A binder for this site on bacterial glutaredoxin 3 faces a mixed chemical problem: it has to cover exposed aromatic rings while accommodating the acidic and basic side chains around them. The candidate here is a helical minibinder of 77 residues. All structures and outcomes come from computation, and none has been measured experimentally.

The target sequence is: MTRIEIYSSPFCPFCWQARWLLHRKGVKAVKIPIRMYLGIKLPTRNLRQMVERSGGDHTVPQIFVDGKYLGTEEHLEQLEASGQLDDILQGRRPAPDPGV

The starting binder sequence is: HLSPNERELIRVRDAVRAVLAQPNPSRSDVERQFRAGVAAVRRALRQDGRSPRVQPLAEELLFEVGRLFRALMRLSQ

Predicted complex (target, then binder):
């Protein structure tokens, strides 16, 4: 069983879209909250870890599969459109590097 | 006079509100309007995101889309 993590903020339509897509795939993703105040992401441990694990990307959402960086919401949709997403989420194929 | 992006945001907002007003909306209707709402917000922010006329419409639609998302998750439990 793969472990899926998603960094997510409130009032984030792309976070909602990613979480819905994962839900449709039958995946119970662990939500890691990124807190917002006055339109600014708060510099919490979660934010620092997300930026470190994504190689410097401070946007949300960021998705990880078994600890490996999968990408953003846009990458998730690209993998779905190409038919690769199910195999990656089920552990039958390794998560590709973002940008592939 | 309303721009095409402003007309689109209003149209999608009204469609989202109509689904939310239904007593027992189907999961497929909720999902369809959720995806349409996300797409409209994304498009408006990319094209006119700094417009003072577009910003409040996009924020209003974003609020309604959040309600659709919560409804969609409830219907799927």

Each variant is built on the template, meaning the best design so far.

The binder's Glu31, in helix 2, lies against target Trp20 and hydrogen-bonds to it. Is mutating glutamate 31 to leucine predicted to be an improvement or a regression? A large regression. No reliable binding arrangement emerges. Leucine offers a nonpolar surface but no side-chain hydrogen bond, which suggests that packing alone is insufficient here.

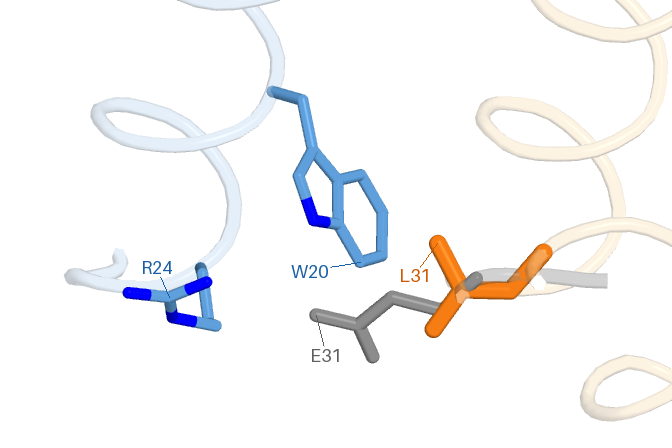
Glutamate 31 to leucine, with the old side chain in gray, the new one in orange, and target Trp20 and Arg24 in blue. These views use one predicted model apiece and draw its polar contacts as dashes; the discussion ignores those that don't recur across predictions.

What consequence does mutating glutamate 31 to glutamine, at the same contact with target Trp20, have for binding? Predicted binding becomes much weaker, and the binder cannot be placed with confidence. Glutamine keeps the size and can still hydrogen-bond, so the missing negative charge, near target Arg24, is the likely cause.

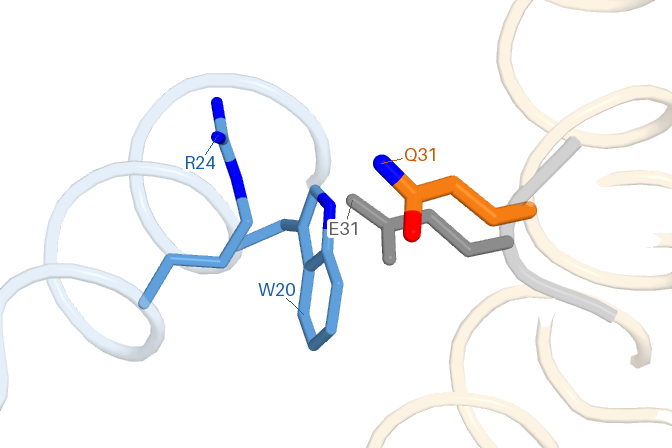
Glutamate 31 to glutamine, beside target Trp20 and Arg24.

In the binder's helix 3, Val65 rests on target Trp16, while Arg70 has no lasting target contact. Where does the variant with valine 65 to isoleucine and arginine 70 to aspartate stand relative to the template? Ahead in predicted binding, so it becomes the template. Ile65 still meets Trp16, and Asp70 finds no steady partner. The extra carbon may improve packing, or the charge reversal may act indirectly, but the two effects cannot be separated.

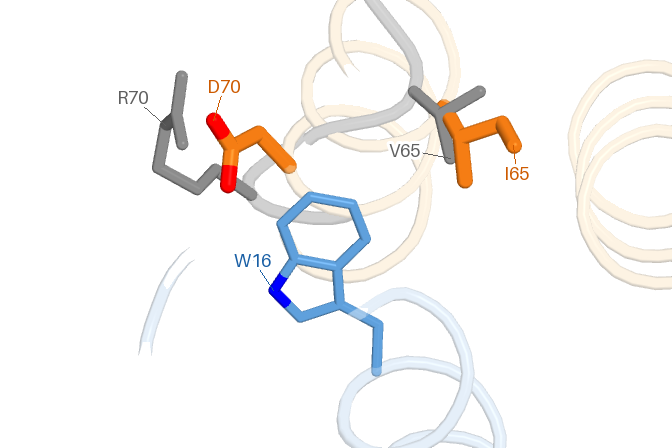
Valine 65 to isoleucine and arginine 70 to aspartate, with target Trp16.

The binder's Leu72, further along helix 3, leans on target Trp20. Does leucine 72 to tryptophan improve modelled binding or set it back? It sets it back sharply, leaving no dependable model of the complex. The large indole probably does not fit among the binder side chains already gathered around Trp20.

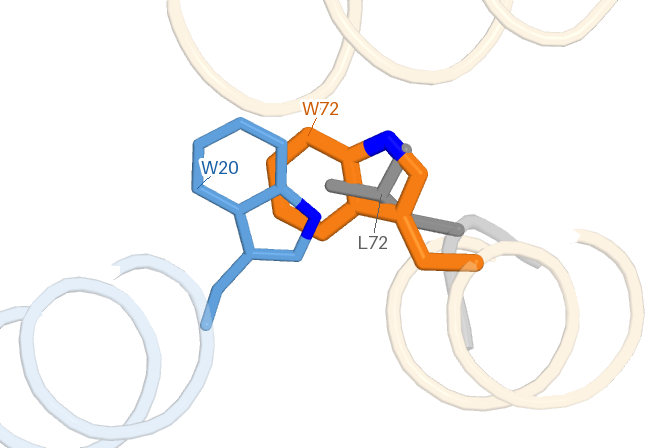
Leucine 72 to tryptophan, next to target Trp20.

From helix 3, the binder's Phe69 contacts target Trp16, Arg19 and Trp20. What does phenylalanine 69 to methionine do to binding? Binding is predicted to weaken greatly. The binder's placement becomes uncertain, perhaps because a flexible chain cannot replace a flat, rigid ring against two tryptophans.

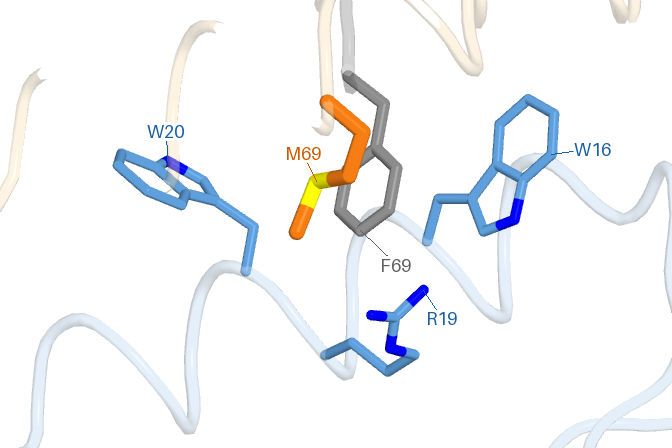
Phenylalanine 69 to methionine, with target Trp16, Arg19 and Trp20.

The binder's Arg35, in helix 2, forms a salt bridge with target Glu77 but sits near the like charge of target Arg24. Its Met73, in helix 3, covers target Trp20 and His23. Where does arginine 35 to lysine with methionine 73 to glutamine leave the design? Far behind the template in the prediction, with no trustworthy bound structure. Lysine keeps the charge with less reach, and glutamine makes a nonpolar contact polar. Either or both could be responsible.

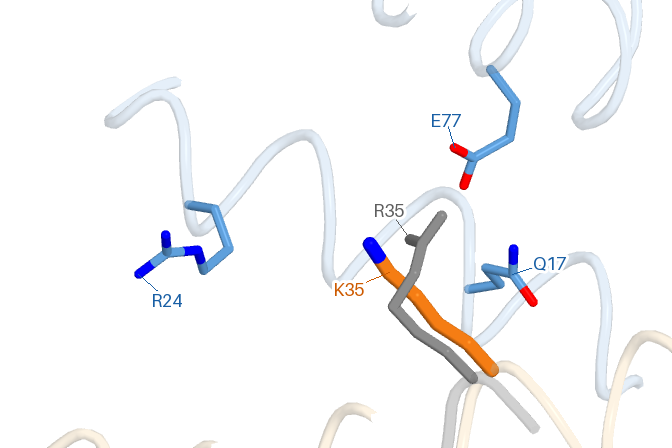
Arginine 35 to lysine, with target Gln17, Arg24 and Glu77.

The binder's Phe34, in helix 2, touches target Trp16, Gln17 and Trp20, and its Phe69 meets the same tryptophans and target Arg19. Is phenylalanine 34 to valine with phenylalanine 69 to isoleucine an improvement or a regression? A severe regression in computed binding. No convincing complex forms. Both replacements are hydrophobic, so the loss of ring size and shape is the probable cause, though the share of each mutation is unknown.

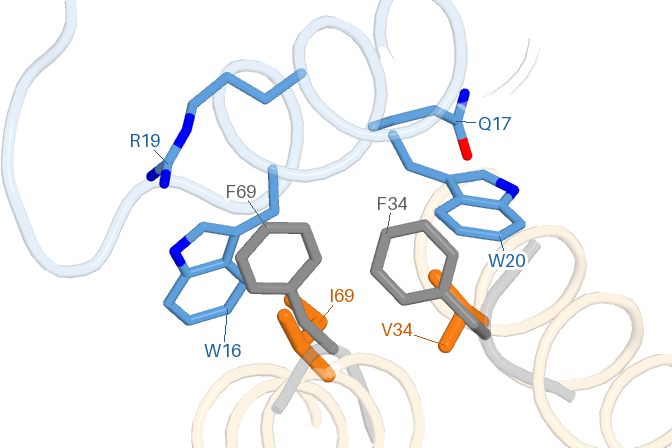
Phenylalanine 34 to valine and phenylalanine 69 to isoleucine, overlaid on the template's pose, with target Trp16, Gln17, Arg19 and Trp20.

In the current template, the binder's Glu31 pairs with target Arg24 in a salt bridge, besides its packing and hydrogen bond with target Trp20. What follows from mutating glutamate 31 to tyrosine? Expected binding becomes much weaker, and the binder's position is unresolved. Like leucine and glutamine, tyrosine is uncharged, strengthening the inference that the carboxylate matters.

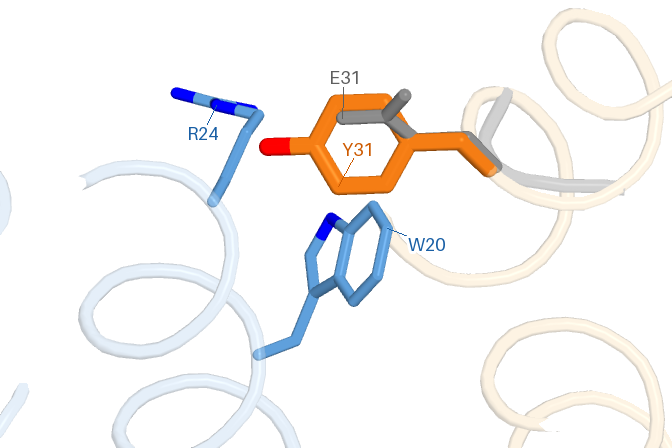
Glutamate 31 to tyrosine, overlaid on the template's pose, with target Trp20 and Arg24.

The binder's Leu62, in helix 3, sits against target Pro13, Trp16 and the loop residue Phe11. Where does the leucine 62 to threonine variant stand? Far ahead in predicted binding, and it becomes the template. Thr62 keeps the same partners, and the binder's Ile65 now also reaches Pro13. The shorter side chain may let the helix settle more closely onto the target.

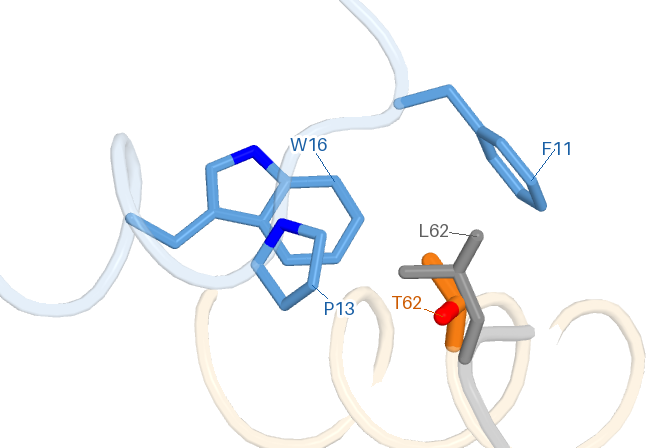
Leucine 62 to threonine, with target Phe11, Pro13 and Trp16.

Ser26 lies in a binder loop and makes no consistent contact with the target. Is serine 26 to alanine an improvement or a regression? Neither; it is predicted to perform on par and is not kept. Ala26 also has no steady partner, so the hydroxyl probably contributes little to the interface.

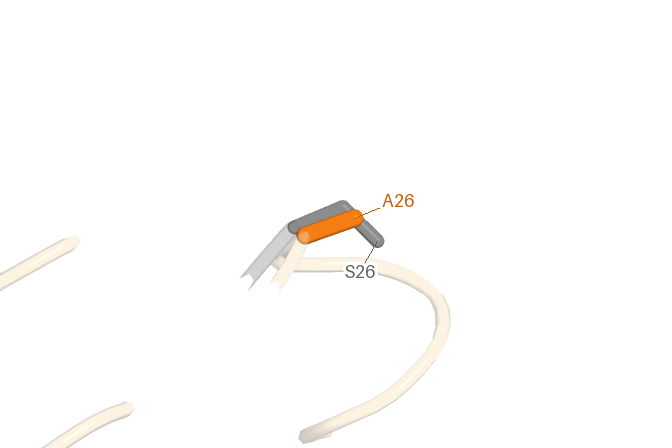
Serine 26 to alanine, with no target residue near enough to be shown.

The binder's Ile65 now fits against target Pro13 and Trp16. What consequence does isoleucine 65 to tyrosine have? Modelled binding becomes far weaker, with no well-defined docking arrangement. A space that accepts valine or isoleucine is probably too tight for a long aromatic side chain.

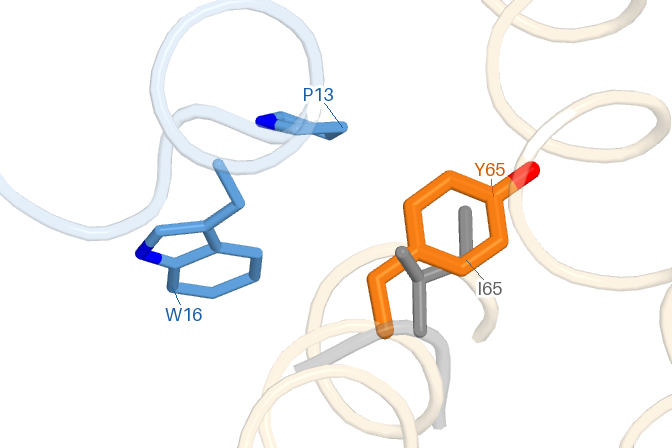
Isoleucine 65 to tyrosine, beside target Pro13 and Trp16.

The binder's Val41, in helix 2, only grazes target Pro13 and Phe14. Where does valine 41 to phenylalanine place the design? Level with the template in predicted binding, so valine stays. Phe41 makes fuller contact with both residues, but the binder's Val38 loses its contact with Pro13. The gain and loss may cancel.

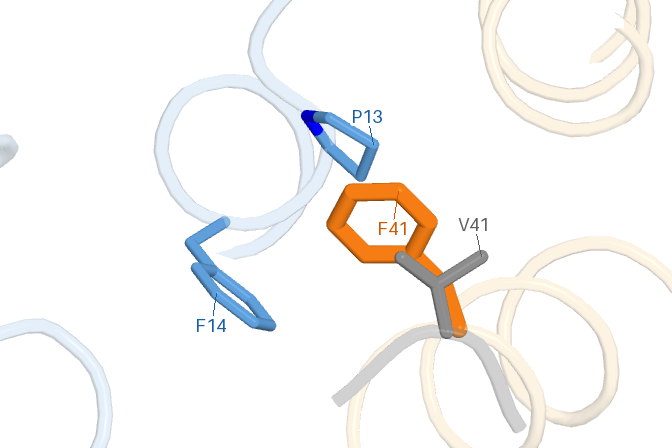
Valine 41 to phenylalanine, with target Pro13 and Phe14.

The binder's Arg35 is attracted to target Glu77 while lying near the positive target Arg24. Is arginine 35 to glutamate a step forward or back? Neither, by computation, and arginine is retained. Glu35 hydrogen-bonds to target Gln17 but now faces a like charge in Glu77. Elsewhere, the binder's Arg27 gains contact with target Trp20, and its Arg42 hydrogen-bonds to Gln17. With both charges nearby on the target, the reversal seems to exchange one compromise for another.

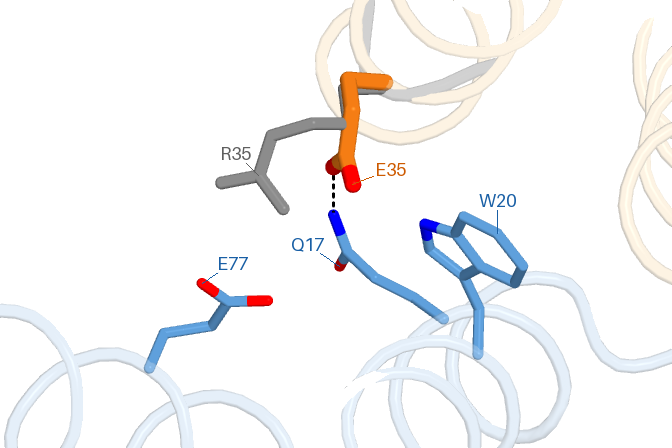
Arginine 35 to glutamate, with target Gln17, Trp20 and Glu77.

The binder's Glu31 engages target Trp20 and Arg24, and its Arg46, also in helix 2, forms a salt bridge with target Glu74. What happens with glutamate 31 to lysine and arginine 46 to leucine together? Predicted binding falls steeply, and no reliable complex remains. Both salt bridges become impossible, and lysine would bring a positive charge toward Arg24. The earlier results at position 31 suggest that this mutation could suffice, leaving the cost of losing Arg46 unknown.

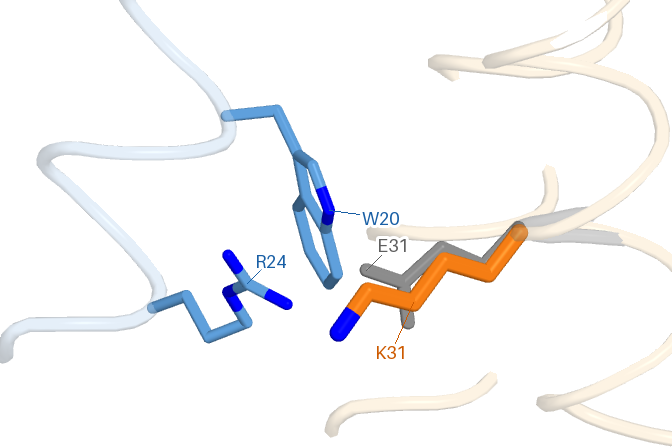
Glutamate 31 to lysine, overlaid on the template's pose, with target Trp20 and Arg24.

The binder's Phe34 spans target Trp16, Gln17 and Trp20, while its Thr62 meets target Phe11, Pro13 and Trp16. Where does the variant with phenylalanine 34 to arginine and threonine 62 to alanine stand? Far behind in expected binding, with its placement in doubt. Arginine puts a charge into a largely aromatic contact, and alanine may be too small to keep threonine's packing. Neither can be blamed individually.

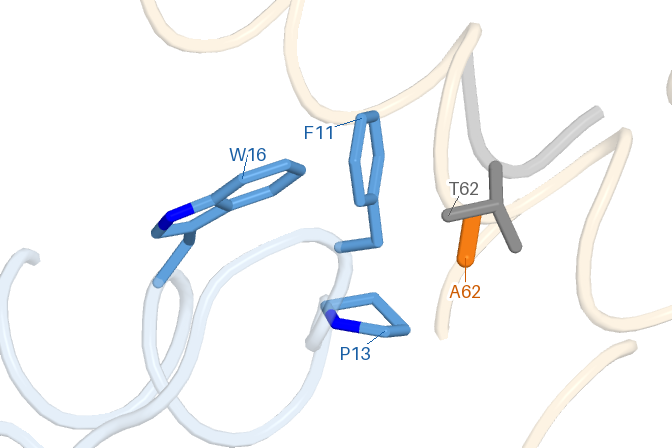
Threonine 62 to alanine, with target Phe11, Pro13 and Trp16.

The binder's Phe63, in helix 3, lies against target Phe11. Is phenylalanine 63 to valine an improvement or a regression? Neither; modelled binding is comparable, and the template stands. Val63 still touches Phe11, suggesting that this contact does not require a ring.

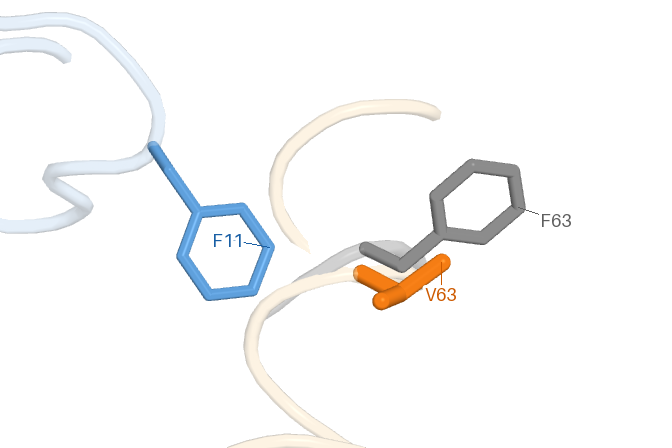
Phenylalanine 63 to valine, next to target Phe11.

One helical turn earlier, the binder's Glu59 also rests on target Phe11. What effect does glutamate 59 to alanine have on binding? Essentially none is predicted, and the mutation is not carried forward. Ala59 only brushes Phe11, so the longer side chain's contact appears dispensable.

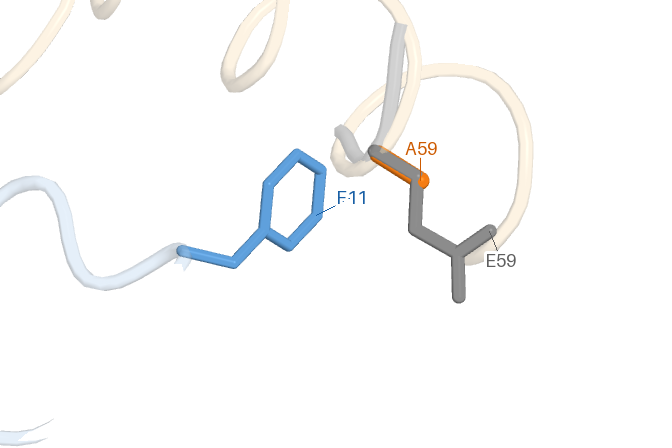
Glutamate 59 to alanine, next to target Phe11.

The binder's Arg42, in helix 2, lies along target Phe14 and Glu74 and forms salt bridges with target Glu73 and Glu74. Its Ile65 contacts target Pro13 and Trp16. Where does arginine 42 to asparagine with isoleucine 65 to tryptophan stand against the template? Far behind in computed binding, without a credible bound structure. Asparagine cannot form the salt bridges, and tryptophan probably crowds position 65, as tyrosine seems to. Their separate contributions are unresolved.

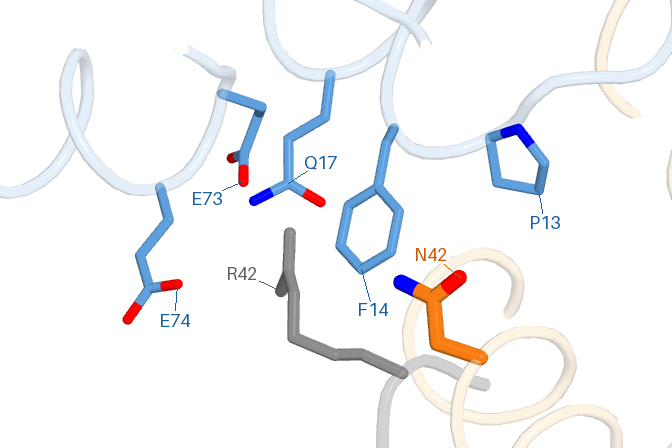
Arginine 42 to asparagine, with target Pro13, Phe14, Gln17, Glu73 and Glu74.

The best design overall carries leucine 62 to threonine, valine 65 to isoleucine and arginine 70 to aspartate. It is predicted to bind far better than the starting binder, and its interface is modelled with confidence.

Its sequence is: HLSPNERELIRVRDAVRAVLAQPNPSRSDVERQFRAGVAAVRRALRQDGRSPRVQPLAEELTFEIGRLFDALMRLSQ

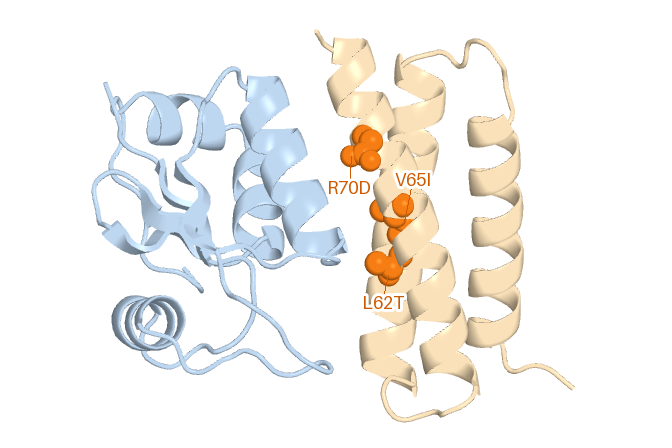
The final complex, with the target in pale blue, the binder in pale orange, and side chains that differ from the start as orange spheres.

The predictions favor a binder that surrounds target Trp16 and Trp20 with closely fitted side chains from helices 2 and 3. On the binder, that means phenylalanine at 69, probably phenylalanine at 34, and leucine at 72, with Met73 and Ser76 extending the contact to target His23. Near target Pro13, they favor compact, branched residues: threonine over leucine at binder position 62, and isoleucine at 65, although its advantage over valine is seen only together with Asp70.

Among the charges, the clearest preference is for glutamate at binder position 31, where it engages target Trp20 and Arg24. The binder's Arg42 and Arg46 complement target Glu73 and Glu74, though neither is tested alone. Binder positions 26, 35, 41, 59 and 63 tolerate the single mutations tried without a predicted gain. The changes to avoid are removing the carboxylate at 31, giving up the central phenylalanine rings, and placing bulky aromatics at 65 or 72.